Q: The target is Ribonuclease VapC from Phyllobacteriaceae, the toxin half of a toxin–antitoxin pair, and the binder is an 86-residue minibinder. How does the starting design sit on it?
Target sequence: MFVDTSAIVSIVVDEEDAGEFAACLARTSDRTIGAVTQVEAAISVGRYHGGDYSFGASQVADFVERAGIKVLDVPADLIDEVLKAYQRYGKGTGHRARLNFGDCFSYAFAKRLKAPLLFKGEDFSKTDIEAAL
Starting binder sequence: SLSKEGREELQRNKISVILLTAELYEIKKEFFVDGNLSDELIEKFAELSKEWVEAKEMIEKLLKIYRKNDDDDDDDDDKKKKKKKK

The two are predicted to dock like this:
């Protein structure tokens, strides 16, 4: 299972649906993110805490370790898959999924791994990605 | 207000409660389905339950410190209104 930034942020800042995402993690032993995913989550958590990005980074790093999440490098051969995701679903294309920069990496990784994606919101549900929840 | 270390510890324990609650629930579900648990899962459930209690107790301790420190400085209603606007 690949975990999108949106699900990580939901748990770390204790949003209303944090428990549902945590339950999904508990049911799945194979939990993966990309290095870009961790960076994006750290920035989002830091923004939530008034721009304290060092705090956001420490909270996300602690979460990733305690949740037993594997962090993948972003290999150069993923570039074409990320760009294909943007061409098909990117917010600049007018597609209703409106995938942003980070979303295209989550999409590309999940497709490459043939893994379901754990995410919050409706953007990925408007793509052909398999949802974990 | 808590120190930076206190804020970090509070958040770590809140996240631990979320994760441990989910893990304990998944083990409990397995017991209800199968009617038994392996010795390994029984030991894991006991260990996670201890961690859950410790995290809950730490949260309460830190929140008492936070509330005590803030009584002199803040109107909590005004803070909540500012947070909701942003």
């Amino acid at each position: 299972m690949f975990v999108d930034t949106s699900a990580i942020v939901s748990i770390v800042v204790d949003e209303e649906d944090a428990g549902e995402f945590a339950a999904c993690l508990a049911r799945t032993s194979d939990r993966t993110i990309g290095a870009v995913t961790q960076v994006e989550a750290a920035i989002s958590v830091g923004r939530y805490h008034g721009g304290d990005y060092s705090f956001g980074a420490s909270q996300v790093a602690d979460f990733v370790e305690r949740a037993g999440i594997k962090v993948l490098d972003v290999p150069a051969d993923l570039i074409d898959e990320v760009l294909k995701a943007y061409q098909r679903y990117g917010k600049g294309t007018g597609h209703r999924a409106r995938l942003n920069f980070g979303d295209c990496f989550s999409y590309a990784f999940a497709k490459r791994l043939k893994a379901p994606l754990l995410f919050k919101g409706e953007d990925f549900s408007k793509t052909d990605i398999e949802a974990a929840l | 207000s808590l120190s930076k270390e206190g804020r970090e510890e509070l958040q770590r324990n809140k996240i631990s409660v979320i994760l441990l609650t989910a893990e304990l629930y998944e083990i409990k579900k397995e017991f209800f389905v199968d009617g038994n648990l392996s010795d390994e899962l029984i030991e894991k459930f006991a260990e996670l339950s201890k961690e859950w209690v410790e995290a809950k107790e730490m949260i309460e301790k830190l929140l008492k410190i936070y509330r005590k420190n803030d009584d002199d400085d803040d109107d909590d209603d005004d803070k909540k209104k500012k947070k909701k606007k942003k």

A: In the model, the binder's first helix makes all the contacts. Near its start, Arg7 forms a salt bridge with target Asp52, and Arg7, Glu8 and Gln11 lie against target Phe55. Mid-helix, Arg12 pairs with target Asp62, Ile15 meets Val12, Ser16 hydrogen-bonds to Arg66, Ile18 touches Asp14 and Ala18, and Leu19 meets Phe63. Further along, Ala22 rests on target Ala22, and Glu26 pairs with target Arg27. All of this, structures and effects alike, comes from a prediction model's view of the interface, and no experiment has confirmed it.

Q: Trial 1 combines I15A, S16H and A22K on the first helix. Is the variant predicted to bind better or worse than the template, the best design so far?

A: Much worse, by prediction, so the template stays. It had Ile15 on target Val12, Ser16 bonded to Arg66 and Ala22 on target Ala22. The model finds no reliable placement for the variant, so its new contacts can't be read. Lysine probably suits the alanine surface poorly, but the three substitutions can't be separated.

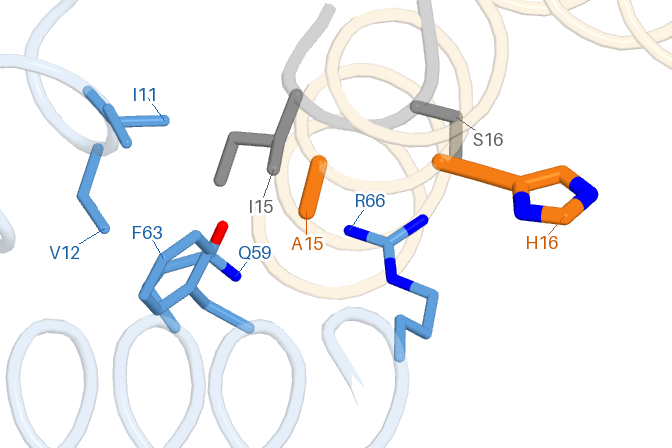
Close-up of I15A and S16H laid onto the template's pose, with old side chains gray, new ones orange and target Ile11, Val12, Gln59, Phe63 and Arg66 blue. Only one of the repeated predictions is pictured each time, with dashes for its possible hydrogen bonds; the description keeps to bonds found in a majority of the models.

Q: Trial 2 brings E8N, Q11N and E26P. Would they strengthen the predicted grip on the target?

A: No, the grip is predicted to weaken. Asn8 still touches target Phe55, and Asn11 keeps Gln59 but loses Phe55. At position 26, the salt bridge to target Arg27 and the contact with Ala26 both vanish. Proline has no charge to offer Arg27, which may contribute, though the trial doesn't isolate it. The template is unchanged.

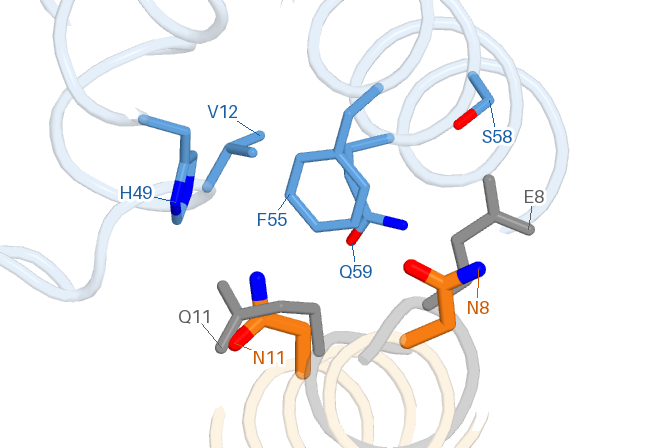
Close-up of E8N and Q11N near target Val12, His49, Phe55, Ser58 and Gln59.

Q: Trial 3 is a single substitution, I18V, in the middle of the helix. If built, would it be expected to beat the template?

A: Probably not; it is predicted to fall short. Ile18 touches target Asp14 and Ala18, while Val18 reaches only Ala18. Valine is one carbon smaller, which likely costs the contact with Asp14. Isoleucine stays.

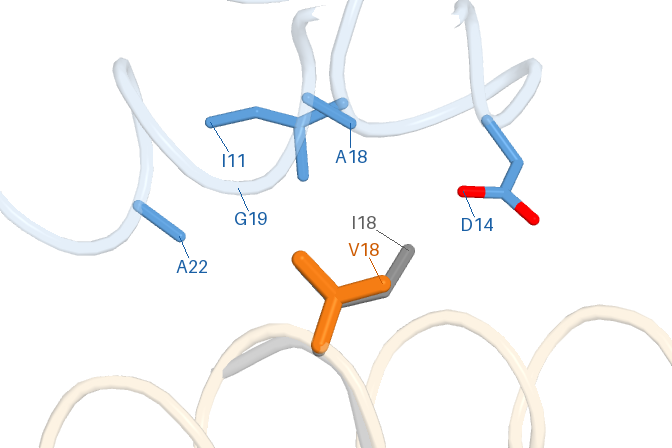
Close-up of I18V near target Ile11, Asp14, Ala18, Gly19 and Ala22.

Q: Trial 4 moves to the third helix with K80D, swapping a positive charge for a negative one. Is predicted binding better or worse?

A: Neither; it is predicted to be about the same. Position 80 has no steady contact with the target before or after, so even a reversed charge probably has little to act on. The substitution is not kept.

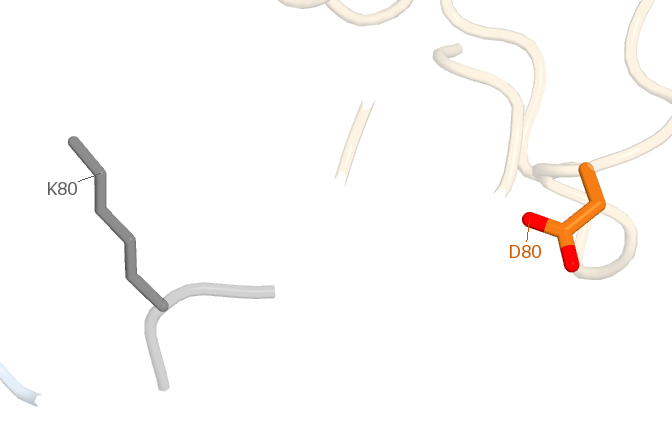
Close-up of K80D, the old binder laid onto the new pose, with no target residue close enough to be drawn.

Q: Trial 5 puts R7F, E8Q and I15W together. Better or worse than the template, by prediction?

A: Worse, and by a large predicted margin. Arg7 had paired with target Asp52 and lain on Phe55, Glu8 had also met Phe55, and Ile15 had met Val12. The variant has no trustworthy pose to compare. Phenylalanine cannot replace arginine's charge, and tryptophan is much bulkier than isoleucine; either could hurt, but the trial doesn't say which does. The template stands.

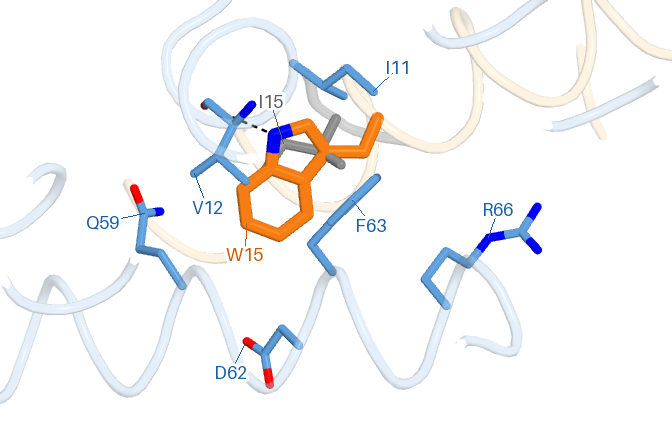
Close-up of I15W near target Ile11, Val12, Gln59, Asp62, Phe63 and Arg66.

Q: Trial 6 is L19Y, a larger aromatic side chain facing target Phe63. Would it strengthen the predicted grip?

A: No, it is predicted to weaken it. Tyr19 actually touches more of the target than Leu19 did: Ala22, Leu25, Ala26 and Ala67 as well as Phe63. Elsewhere, the hydrogen bond from Arg12's backbone to target Arg66 and Ile18's contact with Ala18 disappear, while Lys4 gains a salt bridge with Asp52. The contacts alone don't explain the result. Leucine stays.

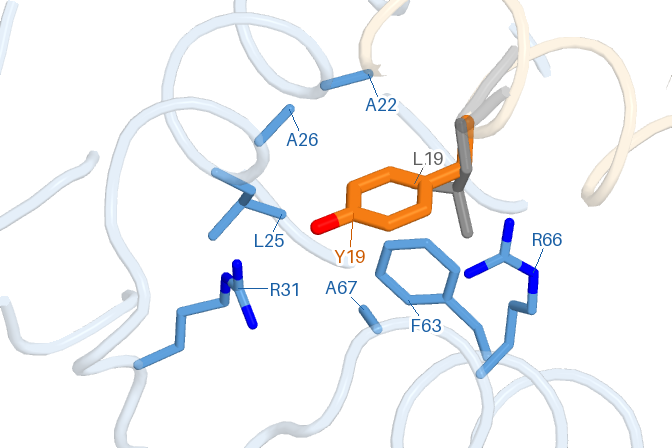
Close-up of L19Y near target Ala22, Leu25, Ala26, Arg31, Phe63, Arg66 and Ala67.

Q: Trial 7 joins R12S, L19V and E26D. Would this variant, if built, be expected to beat the template?

A: Probably not; it is predicted to fall far short. Arg12 had paired with target Asp62, Leu19 had met Phe63 and Glu26 had paired with Arg27. No dependable pose shows what replaces them. Serine has no charge for Asp62, a plausible part of the loss, but the blame can't be divided. Nothing is carried forward.

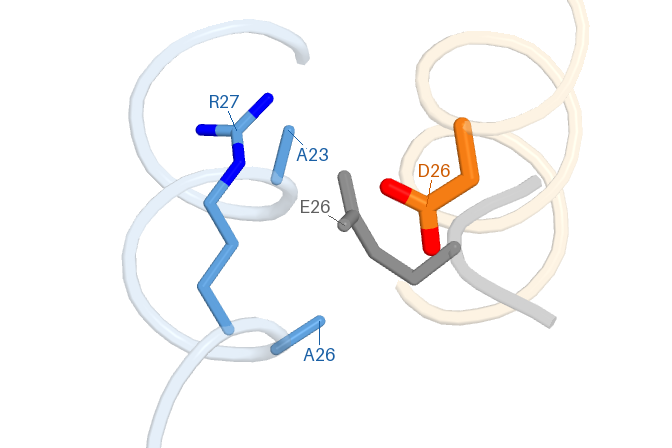
Close-up of E26D near target Ala23, Ala26 and Arg27.

Q: Trial 8 is S16A alone, at the residue that hydrogen-bonds to target Arg66. Is predicted binding better or worse?

A: Better, by prediction, and S16A joins the template. The hydrogen bond goes, but Ala16 still lies against Arg66. Around it, Leu19 now also touches Arg66, Glu51 on the second helix forms a salt bridge with it, and Gln11's side chain bonds to the backbone of Val12. The new charge pairing on Arg66 may outweigh the lost bond.

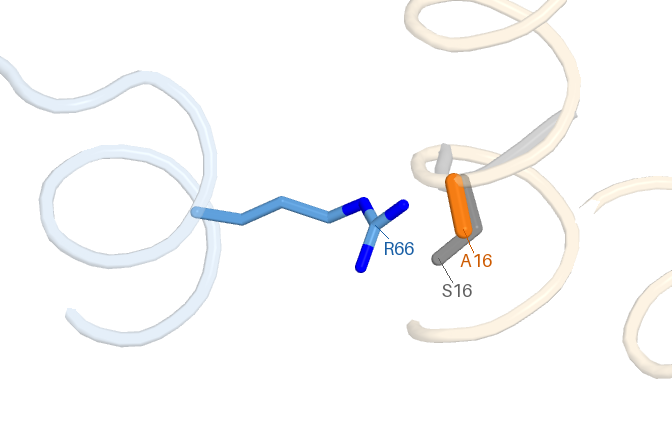
Close-up of S16A beside target Arg66.

Q: Trial 9 tests E8K on the S16A template, reversing the charge beside target Phe55. Better or worse, by prediction?

A: Neither; the two are predicted to be about even. Lys8 rests on Phe55 as Glu8 did, and Gln11 loses its bond to Val12's backbone. Phe55 is uncharged, so the sign of the charge may matter little here. Glutamate stays in the template.

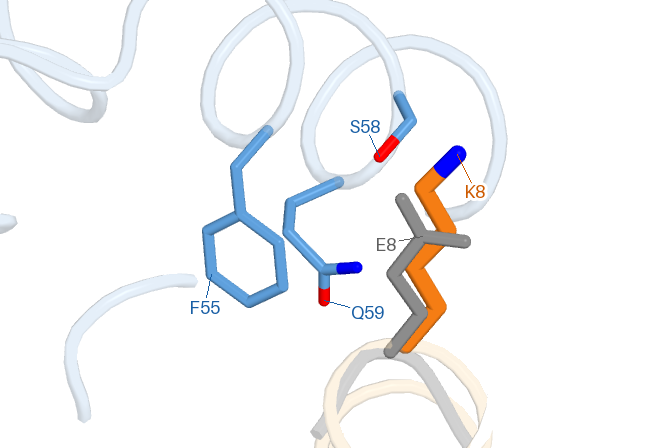
Close-up of E8K near target Phe55, Ser58 and Gln59.

Q: Trial 10 is D71A, on the second helix. Would it strengthen the predicted hold on the target?

A: No, binding is predicted to stay roughly where it was. Neither Asp71 nor Ala71 has a steady contact with the target. Glu8 gains a hydrogen bond to target Ser58, with no clear benefit. The template keeps aspartate.

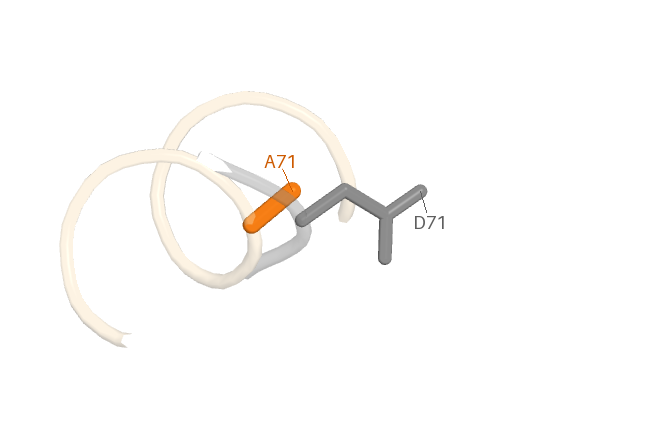
Close-up of D71A, with no target residue close enough to be drawn.

Q: Trial 11 is R12I, exchanging a charged side chain for a greasy one. Would it be expected to beat the template?

A: Probably not; it is predicted to do worse. Ile12 still touches target Asp62 but cannot form arginine's salt bridge with it, a likely reason for the drop. Glu51's pairing with target Arg66 is lost too, although Lys4 gains one with Asp52. Arginine stays.

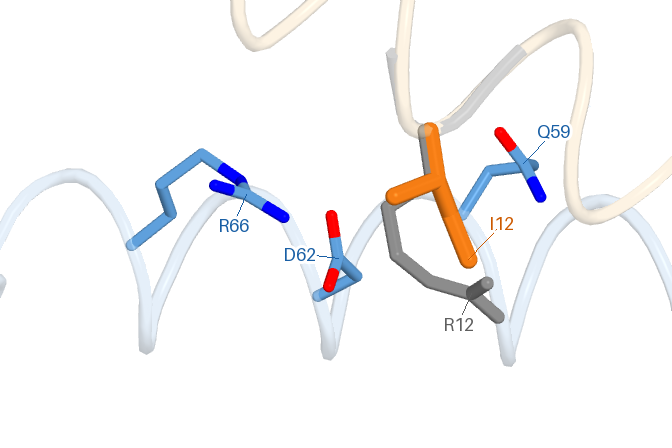
Close-up of R12I near target Gln59, Asp62 and Arg66.

Q: Trial 12 returns to position 18 with I18Q. Is predicted binding better or worse?

A: Much worse, by prediction. Ile18 touches target Asp14 in the template, and the glutamine variant has no reliable pose. Glutamine is polar, and this spot seems to need a greasy side chain. The template is unchanged.

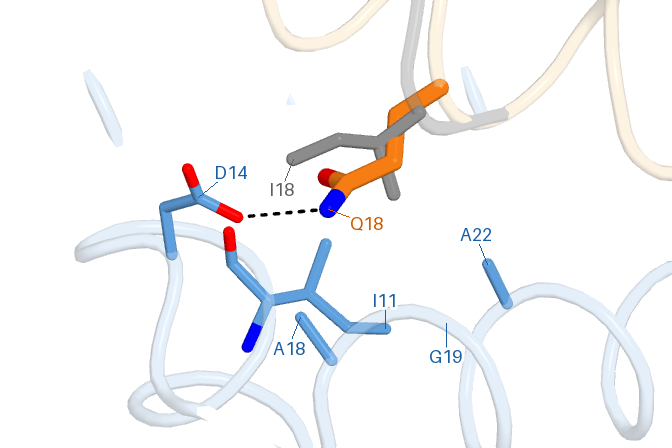
Close-up of I18Q near target Ile11, Asp14, Ala18, Gly19 and Ala22.

Q: Trial 13 is R7K, which keeps the positive charge. Better or worse than the template, by prediction?

A: Neither; about the same. Arg7 pairs with target Asp52 and lies on Phe55, whereas Lys7 only grazes Phe55. Losing that salt bridge costs little in the model, and the contacts don't show why. Arginine stays.

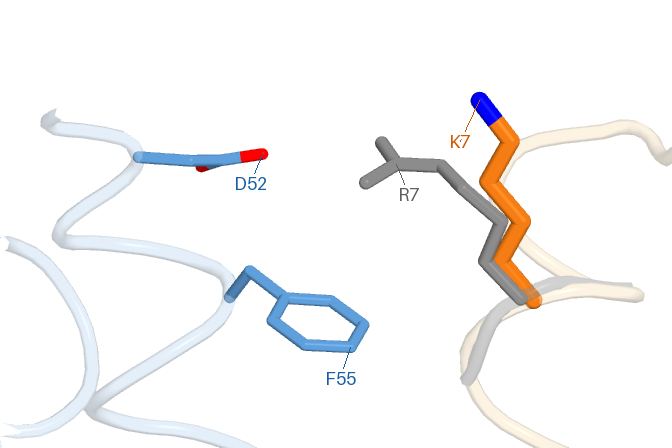
Close-up of R7K near target Asp52 and Phe55.

Q: Trial 14 combines K4T, Q11T and E23Y. Would they strengthen the predicted grip?

A: No, they are predicted to weaken it greatly. Lys4 and Glu23 had only slight contacts, with target Ser54 and Ala26. Gln11 did more, bonding to Val12's backbone and touching Phe55 and Gln59. Threonine is shorter and may not reach as far, but with no dependable pose the cause stays open. The template holds.

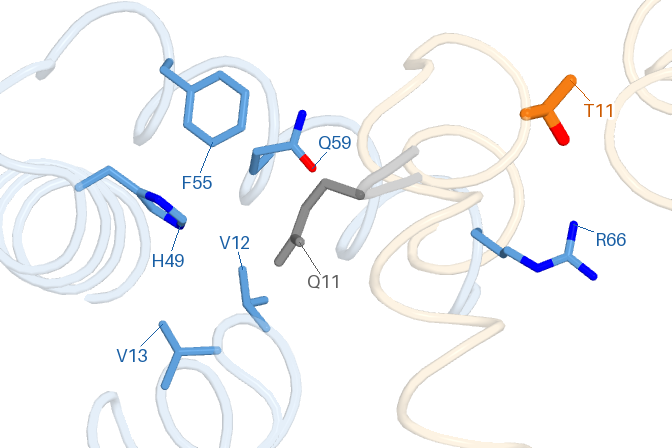
Close-up of Q11T laid onto the template's pose, near target Val12, Val13, His49, Phe55, Gln59 and Arg66.

Q: Trial 15 joins Q11S, A22F and E23A. Would this variant, if built, be expected to beat the template?

A: Probably not; a large drop is predicted. Ala22 sits against target Ala22 and Ala23, and phenylalanine may be too bulky there. Gln11's contacts were also at stake, and the pose is unreliable, so no single substitution can be blamed. None is kept.

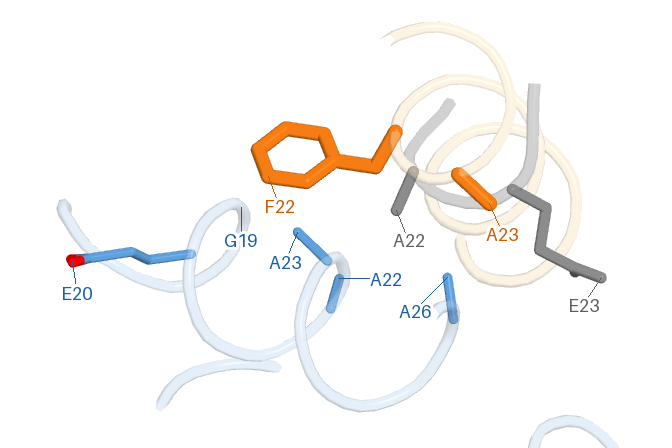
Close-up of A22F and E23A laid onto the template's pose, near target Gly19, Glu20, Ala22, Ala23 and Ala26.

Q: Trial 16 is A22D alone. Is predicted binding better or worse?

A: Much worse, by prediction. Here the loss belongs to one substitution: aspartate puts a charge where alanine met target Ala22 and Ala23, and those small apolar residues offer it no partner. No trustworthy pose emerges, and alanine stays.

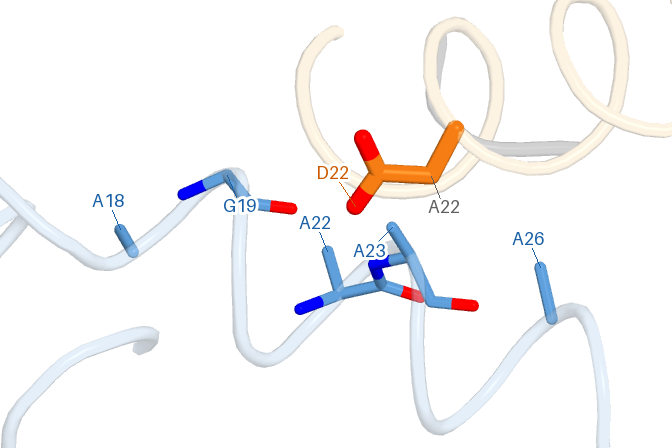
Close-up of A22D laid onto the template's pose, near target Ala18, Gly19, Ala22, Ala23 and Ala26.

Q: Trial 17 combines E8K, Q11G and, on the second helix, A55H. Better or worse than the template, by prediction?

A: Better, by prediction, and all three enter the template. Lys8 touches target Phe55 and Ser58, and its backbone hydrogen-bonds to Gln59. Gly11 keeps only a faint contact with Gln59. His55 hydrogen-bonds to Arg66, where Ala55 touched nothing. That new polar contact may help, but E8K alone made no difference and the other two were never tested singly, so the credit stays shared.

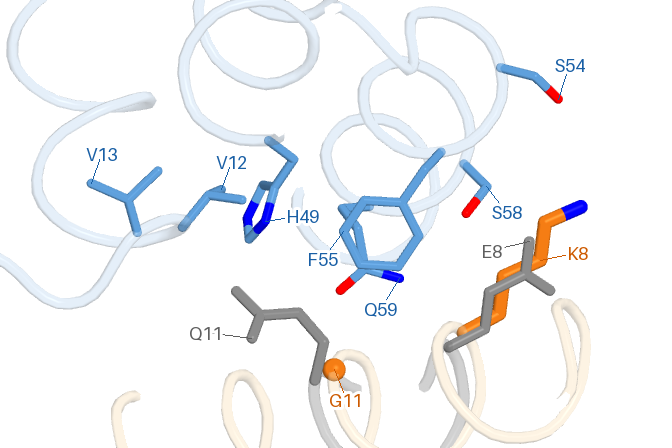
Close-up of E8K and Q11G near target Val12, Val13, His49, Ser54, Phe55, Ser58 and Gln59.

Q: Which design is best overall?

A: The one from trial 17, carrying E8K, Q11G, S16A and A55H. It is predicted to bind far better than the starting design.
Final binder sequence: SLSKEGRKELGRNKIAVILLTAELYEIKKEFFVDGNLSDELIEKFAELSKEWVEHKEMIEKLLKIYRKNDDDDDDDDDKKKKKKKK

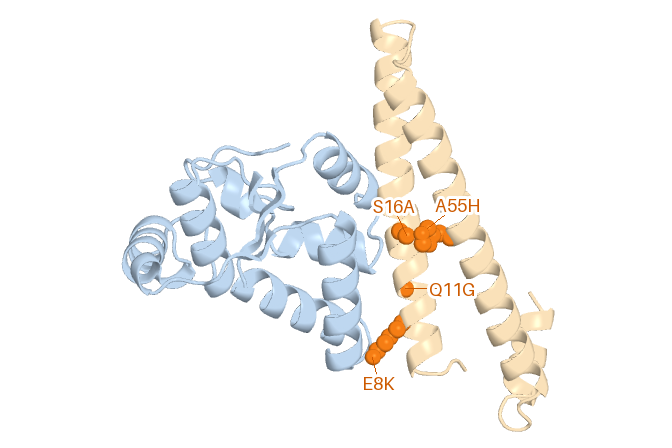
The whole final complex, with the target pale blue, the binder pale orange and the side chains that differ from the start shown as orange spheres.

Q: What does this target want from a binder?

A: The predictions favor a first helix with a greasy face and charges at its edges. Position 18 wants isoleucine: valine is worse and glutamine much worse. Position 19 favors leucine over tyrosine. Position 22 wants something small and uncharged against the target's alanines; aspartate fails alone, and lysine and phenylalanine fail in combinations. Isoleucine 15 is probably worth keeping, though its replacements were tested only in company.

Arginine 12 should stay to pair with target Asp62. Glutamate 26 pairs with target Arg27 and looks useful, but no trial isolates it. Position 7 accepts lysine as well as arginine. Target Arg66 rewards attention: alanine at 16 helps, with Glu51 and perhaps His55 reaching it from the second helix. Position 8 tolerates either charge, and position 11 remains unclear, since glycine appears in a better combination while asparagine, threonine and serine appear in worse ones. Avoid charge on the alanine patch and polar side chains at 18, and expect little from positions such as 71 and 80 that don't touch the target.